Researcher: The target is the ribonuclease P protein component from a Saprospiraceae bacterium: MADLNLGSNQRLKHQKLIARLFKEGHSLFSYPFKLLWLPVESRSGSPFLFSVSIPKKTFPLAVQRNRLKRQTREAFRLQQLDIPEYPGRSVALMYIYVGKEAISYTSIDRSIRYLTKLLKKSIRKSNPPDV

The starting nanobody, numbered sequentially along its chain, is: QVQLQESGGGLVQPGGSLRLSCAASGSSSSILQKGWYRQTPGNQRELVATIELFDRTIYADSLKGRFTISRENAENTVYLQMNSLKPEDTAIYYCKYLISYTVFDFEDYWGQGTQVTVSS

Modelled complex:
């Protein structure tokens, strides 16, 4: 189980929310990440519930997975203020690494920046002004 | 099983153009990324271009905009338009699809390759 090093109220760990994310979540992609996102009822007051999944099949050593998780968390932390909040809800986020090899922090940061742009557009479409 | 079929390769003179295509058949779930790679004798496969589900494109720096990747939304097909071809572009060109079958299952699929020969 990955420790995402965000505060406990910002971590995506609720089993029912995770199941909803897999079933109902919207997908975005920017290599090497697939991003699942879904607005959910706020349980902690946090605007985001963040998680990173690094497959053990691809990276059997925990040190490799933990390095990728830390780099992804840092890139997200630097970008999170650019993500518009969903009024009255938290946004569940899961970044899934699909690459076969580890990549540089610069490449991770570039992907997270691109996904942040896509997420911003997607949140705006999901919450149109005349709702 | 997903199968990839390249077409469009062949012999061309320097300065000419070719358009490669790659069609996917068989079971296809969520296709996350489509791409083109090339391999010259004695060298490893190198990236040419990729296009992602949300149309982010990445090109090898050395191609200087001579190559354009595109896709057909109604078909599982990716194209590579190659212009201003040079003898150094002579290679076997491979398509690759990254496919997601489930939330956590991802597989790379490679085509058999198509030869592009640029000869003076």
């Amino acid at each position: 189980m990955a420790d995402l090093n965000l505060g406990s109220n910002q971590r995506l760990k609720h089993q029912k929310l995770i199941a909803r994310l897999f079933k109902e979540g919207h997908s975005l992609f920017s290599y090497p990440f697939k991003l699942l996102w879904l607005p959910v009822e706020s349980r902690s007051g946090s605007p985001f519930l963040f998680s990173v999944s690094i497959p053990k099949k691809t990276f059997p050593l925990a040190v490799q997975r933990n390095r990728l998780k830390r780099q992804t968390r840092e890139a997200f932390r630097l970008q999170q203020l650019d993500i518009p909040e969903y009024p009255g809800r938290s946004v569940a986020l899961m970044y899934i690494y699909v690459g076969k090899e580890a990549i540089s922090y610069t490449s991770i940061d570039r992907s997270i920046r691109y996904l942040t742009k896509l997420l911003k557009k997607s949140i705006r479409k999901s919450n149109p002004p005349d709702v | 099983q997903v199968q990839l079929q390249e077409s469009g390769g062949g012999l061309v003179q320097p300065g000419g153009s070719l358009r490669l295509s790659c069609a996917a058949s068989g079971s296809s779930s969520s296709i996350l990324q489509k791409g083109w790679y090339r391999q010259t004798p004695g060298n490893q496969r190198e990236l040419v271009a990729t296009i992602e589900l949300f149309d982010r494109t990445i090109y090898a720096d050395s191609l200087k905009g001579r190559f354009t990747i595109s896709r057909e939304n109604a078909e599982n097909t990716v194209y590579l338009q190659m212009n201003s071809l040079k003898p150094e572009d002579t290679a076997i060109y491979y398509c690759k699809y990254l496919i997601s079958y489930t939330v956590f299952d991802f597989e790379d699929y490679w085509g058999q390759g198509t030869q592009v020969t640029v000869s003076s």

Modeller: All structures and verdicts on binding here are computed predictions, not measurements.

Researcher: How does F54->N, in the binder's CDR2, fare?

Modeller: It is disfavored by the calculation, so the starting design remains the incumbent, our best so far. F54 rests against the target's S27, L28, F29 and L118, whereas the asparagine variant has no reliable placement. A small polar amide is probably a poor substitute for a ring on this mostly hydrophobic patch.

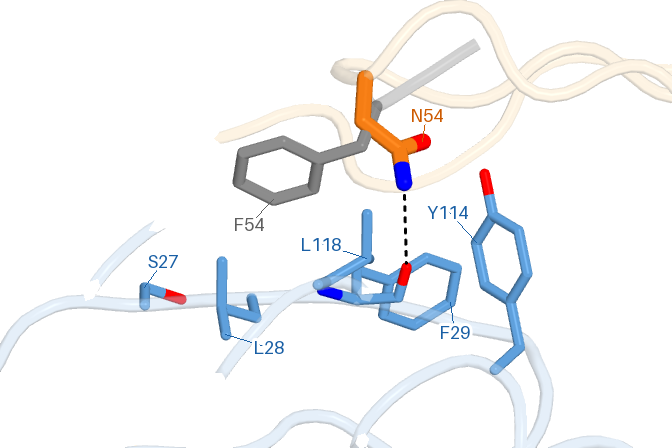
F54->N near target S27, L28, F29, Y114 and L118, with the old side chain gray, the new one orange and target residues blue. In every panel, a dashed line is a polar contact in that particular model; some don't hold up in repeat predictions, and the text doesn't count them.

Researcher: What about the same replacement in CDR3, F104->N?

Modeller: The calculation disfavors it too. F104 lies against target F22 and I96, and with asparagine the binding mode becomes uncertain. That suggests another hydrophobic patch that needs a nonpolar partner.

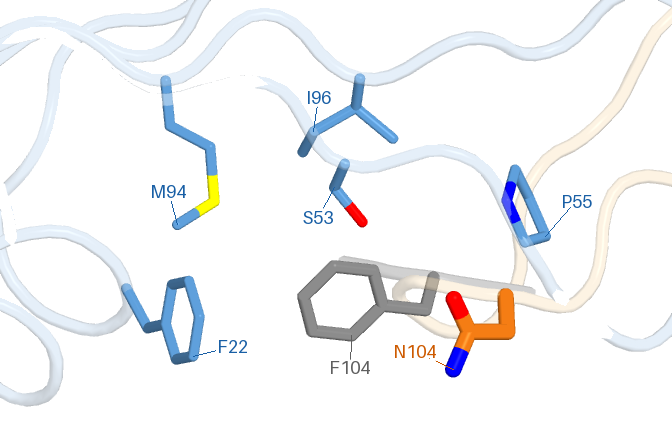
F104->N, overlaid on the earlier pose, with target F22, S53, P55, M94 and I96.

Researcher: Suppose F54->E is paired with S100->Y in CDR3?

Modeller: The pair is disfavored. In the incumbent, F54 covers the patch around target L28 and L118, and S100 hydrogen-bonds to target K34. The variant cannot be placed with confidence. Burying a charge or crowding the lysine could each be costly, but their effects cannot be separated.

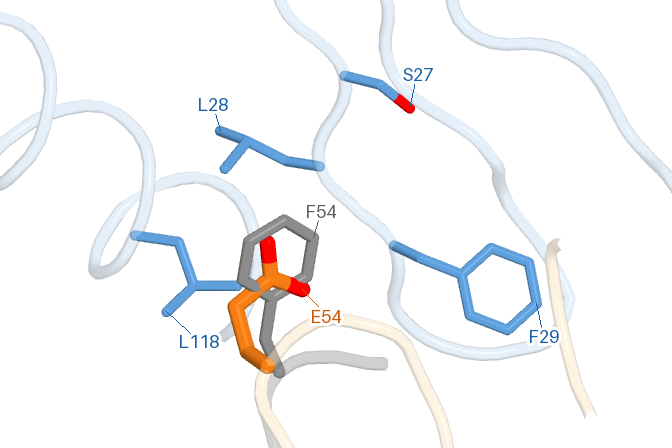
F54->E beside target S27, L28, F29 and L118.

Researcher: What happens with Y101->R, in CDR3?

Modeller: This variant is favored by the calculation and becomes the incumbent. Neither tyrosine nor arginine keeps a steady contact with the target, and binder F54 loses its packing against target F29. The contacts do not explain the gain.

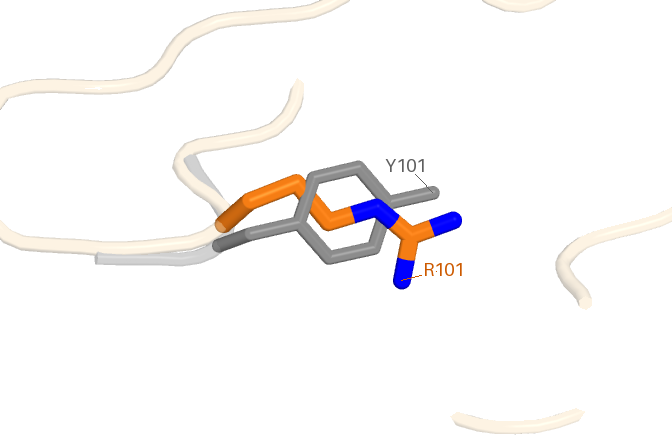
Y101->R, with no target residue near enough to be drawn.

Researcher: With R101 in place, how does E52->R in CDR2 do?

Modeller: It is strongly disfavored. E52 fits against target F29 and S30 and hydrogen-bonds to the backbone of Y31, while arginine leaves no dependable model of the complex. Arginine is longer, reverses the charge, and donates hydrogen bonds where glutamate accepts them, so it plausibly cannot reproduce that fit.

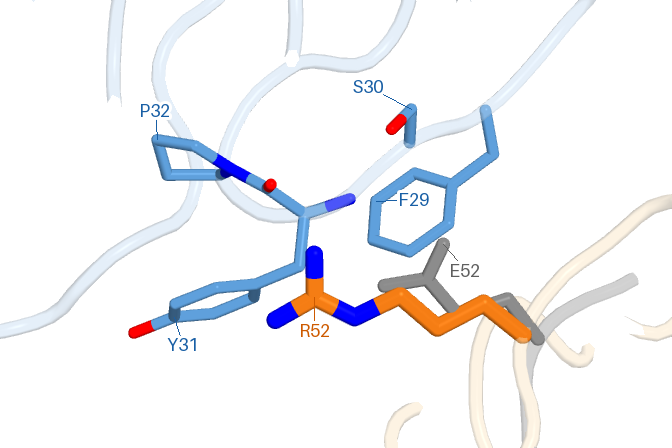
E52->R, superimposed on the earlier pose, with target F29, S30, Y31 and P32.

Researcher: And Q33->T in CDR1 together with L98->V in CDR3?

Modeller: The calculation disfavors them by a wide margin, and the binder's position becomes unclear. Q33 only grazes target F29 and Y31, as L98 does target F29 and V98, so the contacts hardly account for so large a drop. Both new side chains are shorter and branch close to the backbone, which might disturb the loops.

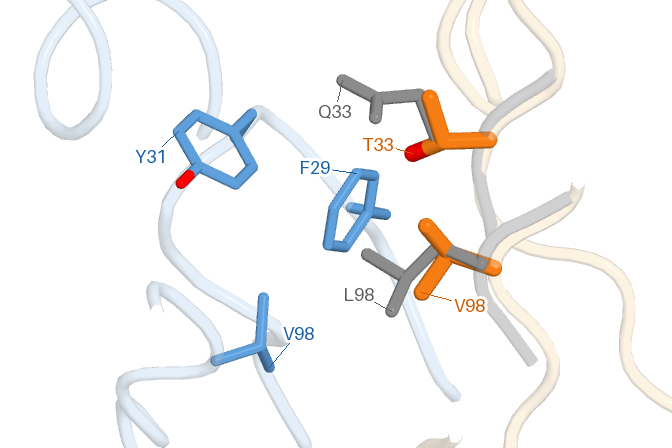
Q33->T and L98->V, laid onto the earlier pose, with target F29, Y31 and V98.

Researcher: What comes of F104->L with F106->M, both in CDR3?

Modeller: That combination is strongly disfavored. F104 sits against target F22, S53, M94 and I96, and F106 against target K34, I96 and V98. The variant has no trustworthy pose. Since leucine and methionine are still nonpolar, hydrophobicity alone seems insufficient, and at least one position may need a broad, flat ring.

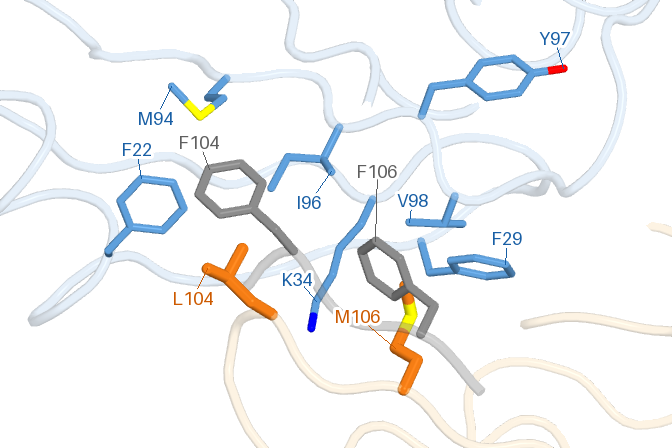
F104->L and F106->M among target residues including F22, K34, M94, I96 and V98.

Researcher: How is R56->W, in CDR2, judged?

Modeller: It is heavily disfavored by the calculation. R56 hydrogen-bonds to target S30 and the Y31 backbone and leans on Y114, although it lies near the target's similarly charged R110. Tryptophan would remove that repulsion, yet gives no convincing complex. Arginine's reach and hydrogen bonding probably outweigh the cost of the nearby charge.

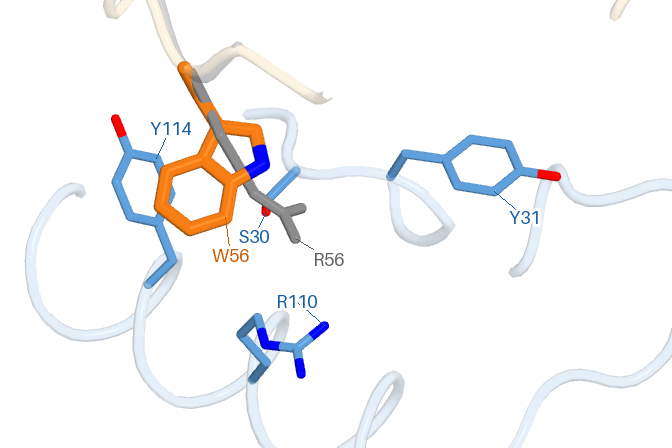
R56->W, overlaid on the earlier pose, with target S30, Y31, R110 and Y114.

Researcher: What if R56->K comes with F106->Y?

Modeller: This is also strongly disfavored, with no reliable placement. Lysine keeps the charge but lacks arginine's branched tip, which may be needed to bridge target S30 and Y31. Tyrosine adds a hydroxyl where F106 meets target K34, I96 and V98, and burying it could be costly. Either or both may be responsible.

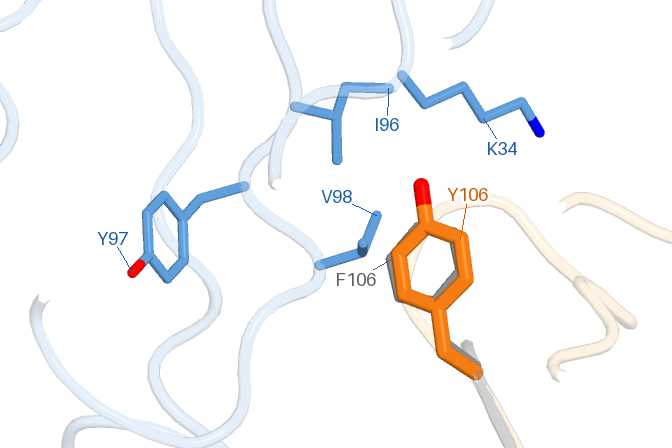
F106->Y, set on the earlier pose, with target K34, I96, Y97 and V98.

Researcher: How about S30->G in the binder's CDR1, plus D108->F in CDR3?

Modeller: The calculation strongly disfavors the pair. Binder S30 has no lasting target contact, while D108 forms a salt bridge with target K100. Phenylalanine cannot make that bridge, and glycine may loosen CDR1, but with both changed and the pose uncertain, neither can be singled out.

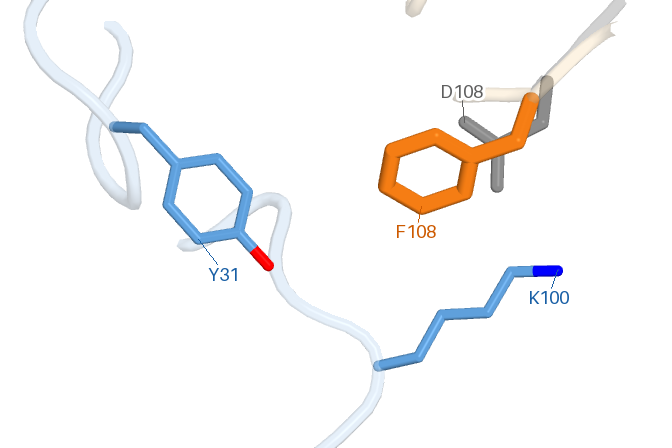
D108->F beside target Y31 and K100.

Researcher: What does Q33->M do in CDR1?

Modeller: It is favored, and joins R101 in the incumbent. Where glutamine merely brushes target F29 and Y31, methionine packs against Y31. Its flexible, nonpolar side chain probably suits that aromatic ring better than an amide does.

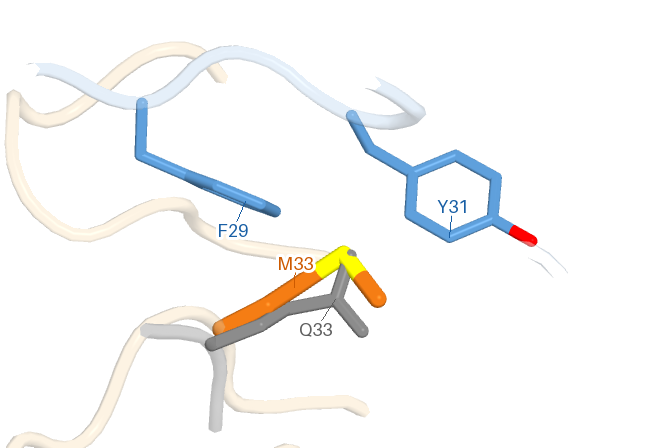
Q33->M next to target F29 and Y31.

Researcher: And D55->G, in CDR2?

Modeller: The calculation favors it, so it is carried forward. Aspartate has no steady target contact, and glycine only skims target Y114, but its neighbours gain. F54 packs against target F29 again, and R56 picks up a backbone hydrogen bond with target Y114 and recovers its bond to the Y31 backbone. Glycine's conformational freedom may let the loop settle closer.

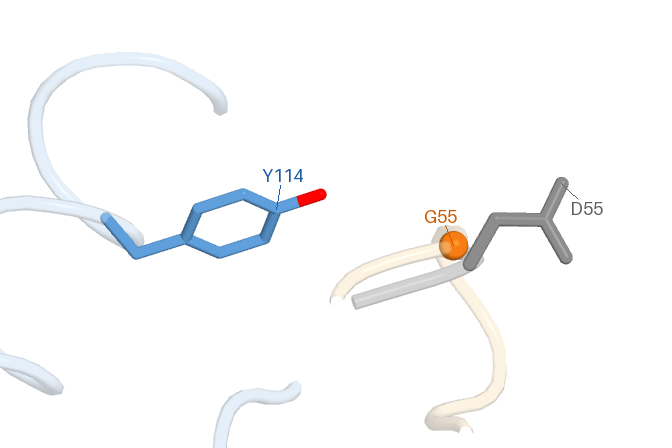
D55->G near target Y114.

Researcher: Where does S100->E, in CDR3, leave the design?

Modeller: It is favored by the calculation and enters the incumbent. Serine's hydrogen bond to target K34 gives way to a salt bridge and packing against the same lysine. Binder F106 also gains a backbone hydrogen bond with target K100. A longer, negatively charged side chain appears to complement K34 better.

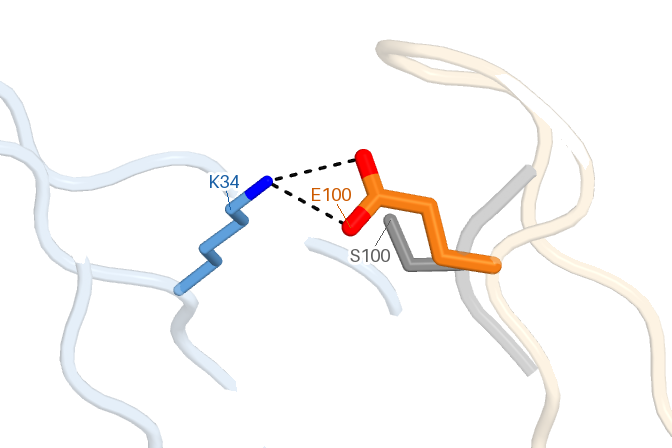
S100->E alongside target K34.

Researcher: What is the verdict on F54->P with R56->I?

Modeller: They are strongly disfavored. F54 packs against target L28, F29 and L118 and has a backbone hydrogen bond with Y114, whereas proline scarcely reaches F29. Isoleucine still touches target Y114 but loses R56's hydrogen bonds with S30 and Y114. Binder E52 also loses its bond to target S30, so the damage seems to spread across CDR2.

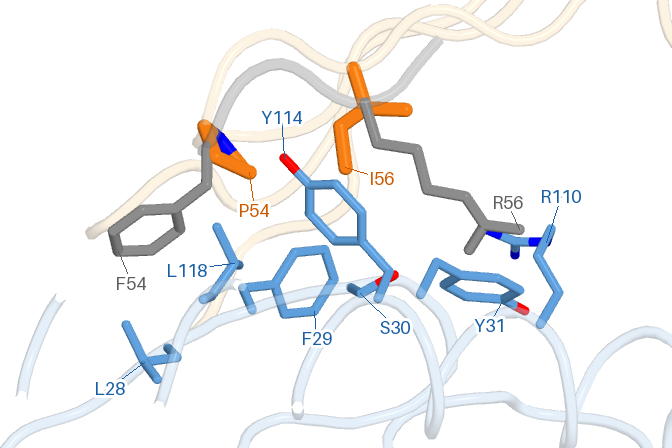
F54->P and R56->I with target residues including L28, F29, S30, Y114 and L118.

Researcher: How does F54->M compare with the incumbent?

Modeller: It is disfavored. Methionine keeps the packing against target L28, F29 and L118, but the backbone hydrogen bonds from binder positions 54 and 56 to target Y114 disappear. New packing of F104 on target S53 and a salt bridge from D105 to target K57 evidently do not compensate. The ring may help position the loop as well as cover the patch.

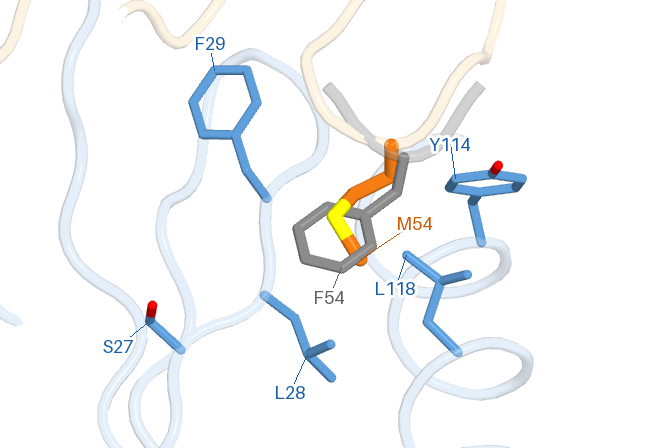
F54->M near target S27, L28, F29, Y114 and L118.

Researcher: What about V103->K combined with D108->F, in CDR3?

Modeller: The calculation favors this variant, and both replacements are kept. V103 has no steady contact in the incumbent, while lysine hydrogen-bonds to the backbone of target F22. D108 by now only grazes target K100, whereas phenylalanine packs against Y31 and K100. Binder F104 also gains packing on target K34. D108->F may cost less here than alongside S30->G because there is no longer a salt bridge to lose, but neither replacement can take sole credit.

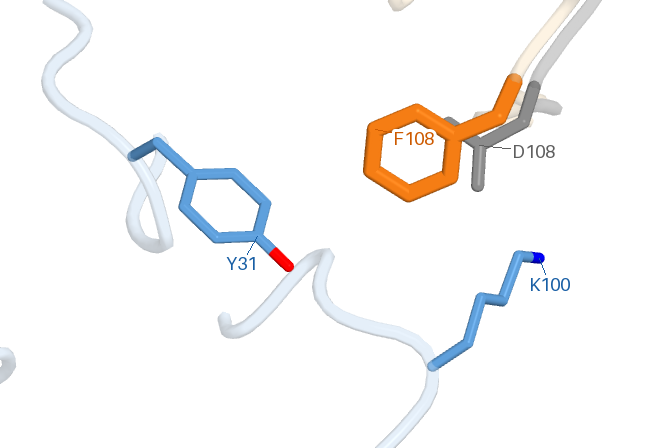
D108->F with target Y31 and K100.

Researcher: And E100->L together with F104->V?

Modeller: That pair is strongly disfavored, so the incumbent stands. Leucine trades the salt bridge to target K34 for a glancing touch. Valine retains target F22 but loses the ring's contacts with K34, L36 and I96. Binder E52 gains packing on target Y31, and K103 a backbone hydrogen bond with target K34, apparently too little to offset the lost charge pairing and hydrophobic coverage.

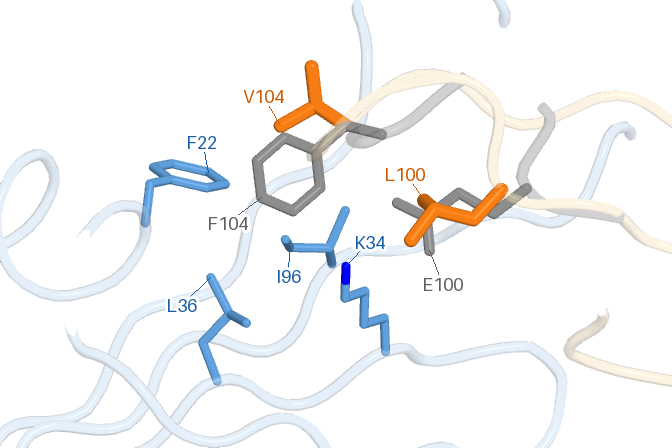
E100->L and F104->V with target F22, K34, L36 and I96.

Researcher: Which design is best overall?

Modeller: The one carrying Q33->M, D55->G, S100->E, Y101->R, V103->K and D108->F. It is strongly favored over the start, and its predicted interface is confident. Its sequence is: QVQLQESGGGLVQPGGSLRLSCAASGSSSSILMKGWYRQTPGNQRELVATIELFGRTIYADSLKGRFTISRENAENTVYLQMNSLKPEDTAIYYCKYLIERTKFDFEFYWGQGTQVTVSS

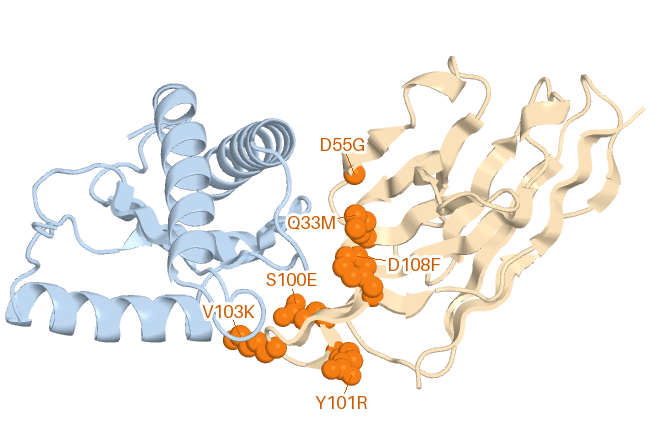
The whole final complex, with the target pale blue, the binder pale orange and side chains that differ from the start as orange spheres.

Researcher: What does this target want from a binder?

Modeller: The predictions favor aromatic rings on its hydrophobic patches: F54 against target L28, F29 and L118, F104 against F22, L36 and I96, and F106 against K34 and V98. The evidence is clearest at binder position 54, where even methionine falls short, while 106 is only changed in pairs. Nonpolar L32, M33, L98 and F108 on the binder cover the area around target F29 and Y31.

They also favor specific polar partners: E52 and R56 for target S30 and the Y31 backbone, and acidic E100 and E107 for target K34 and K100. Glycine at binder position 55 seems to help its neighbours fit. K103 is favored in company with F108, and R101 for no visible reason.

The replacements to avoid, by these predictions, are polar residues at binder positions 54 or 104, charge reversal at 52, and giving up the arginine at 56 or the phenylalanines at 104 and 106. Even conservative-looking pairs are strongly disfavored, so shape and hydrogen-bond geometry appear to matter alongside charge and hydrophobicity.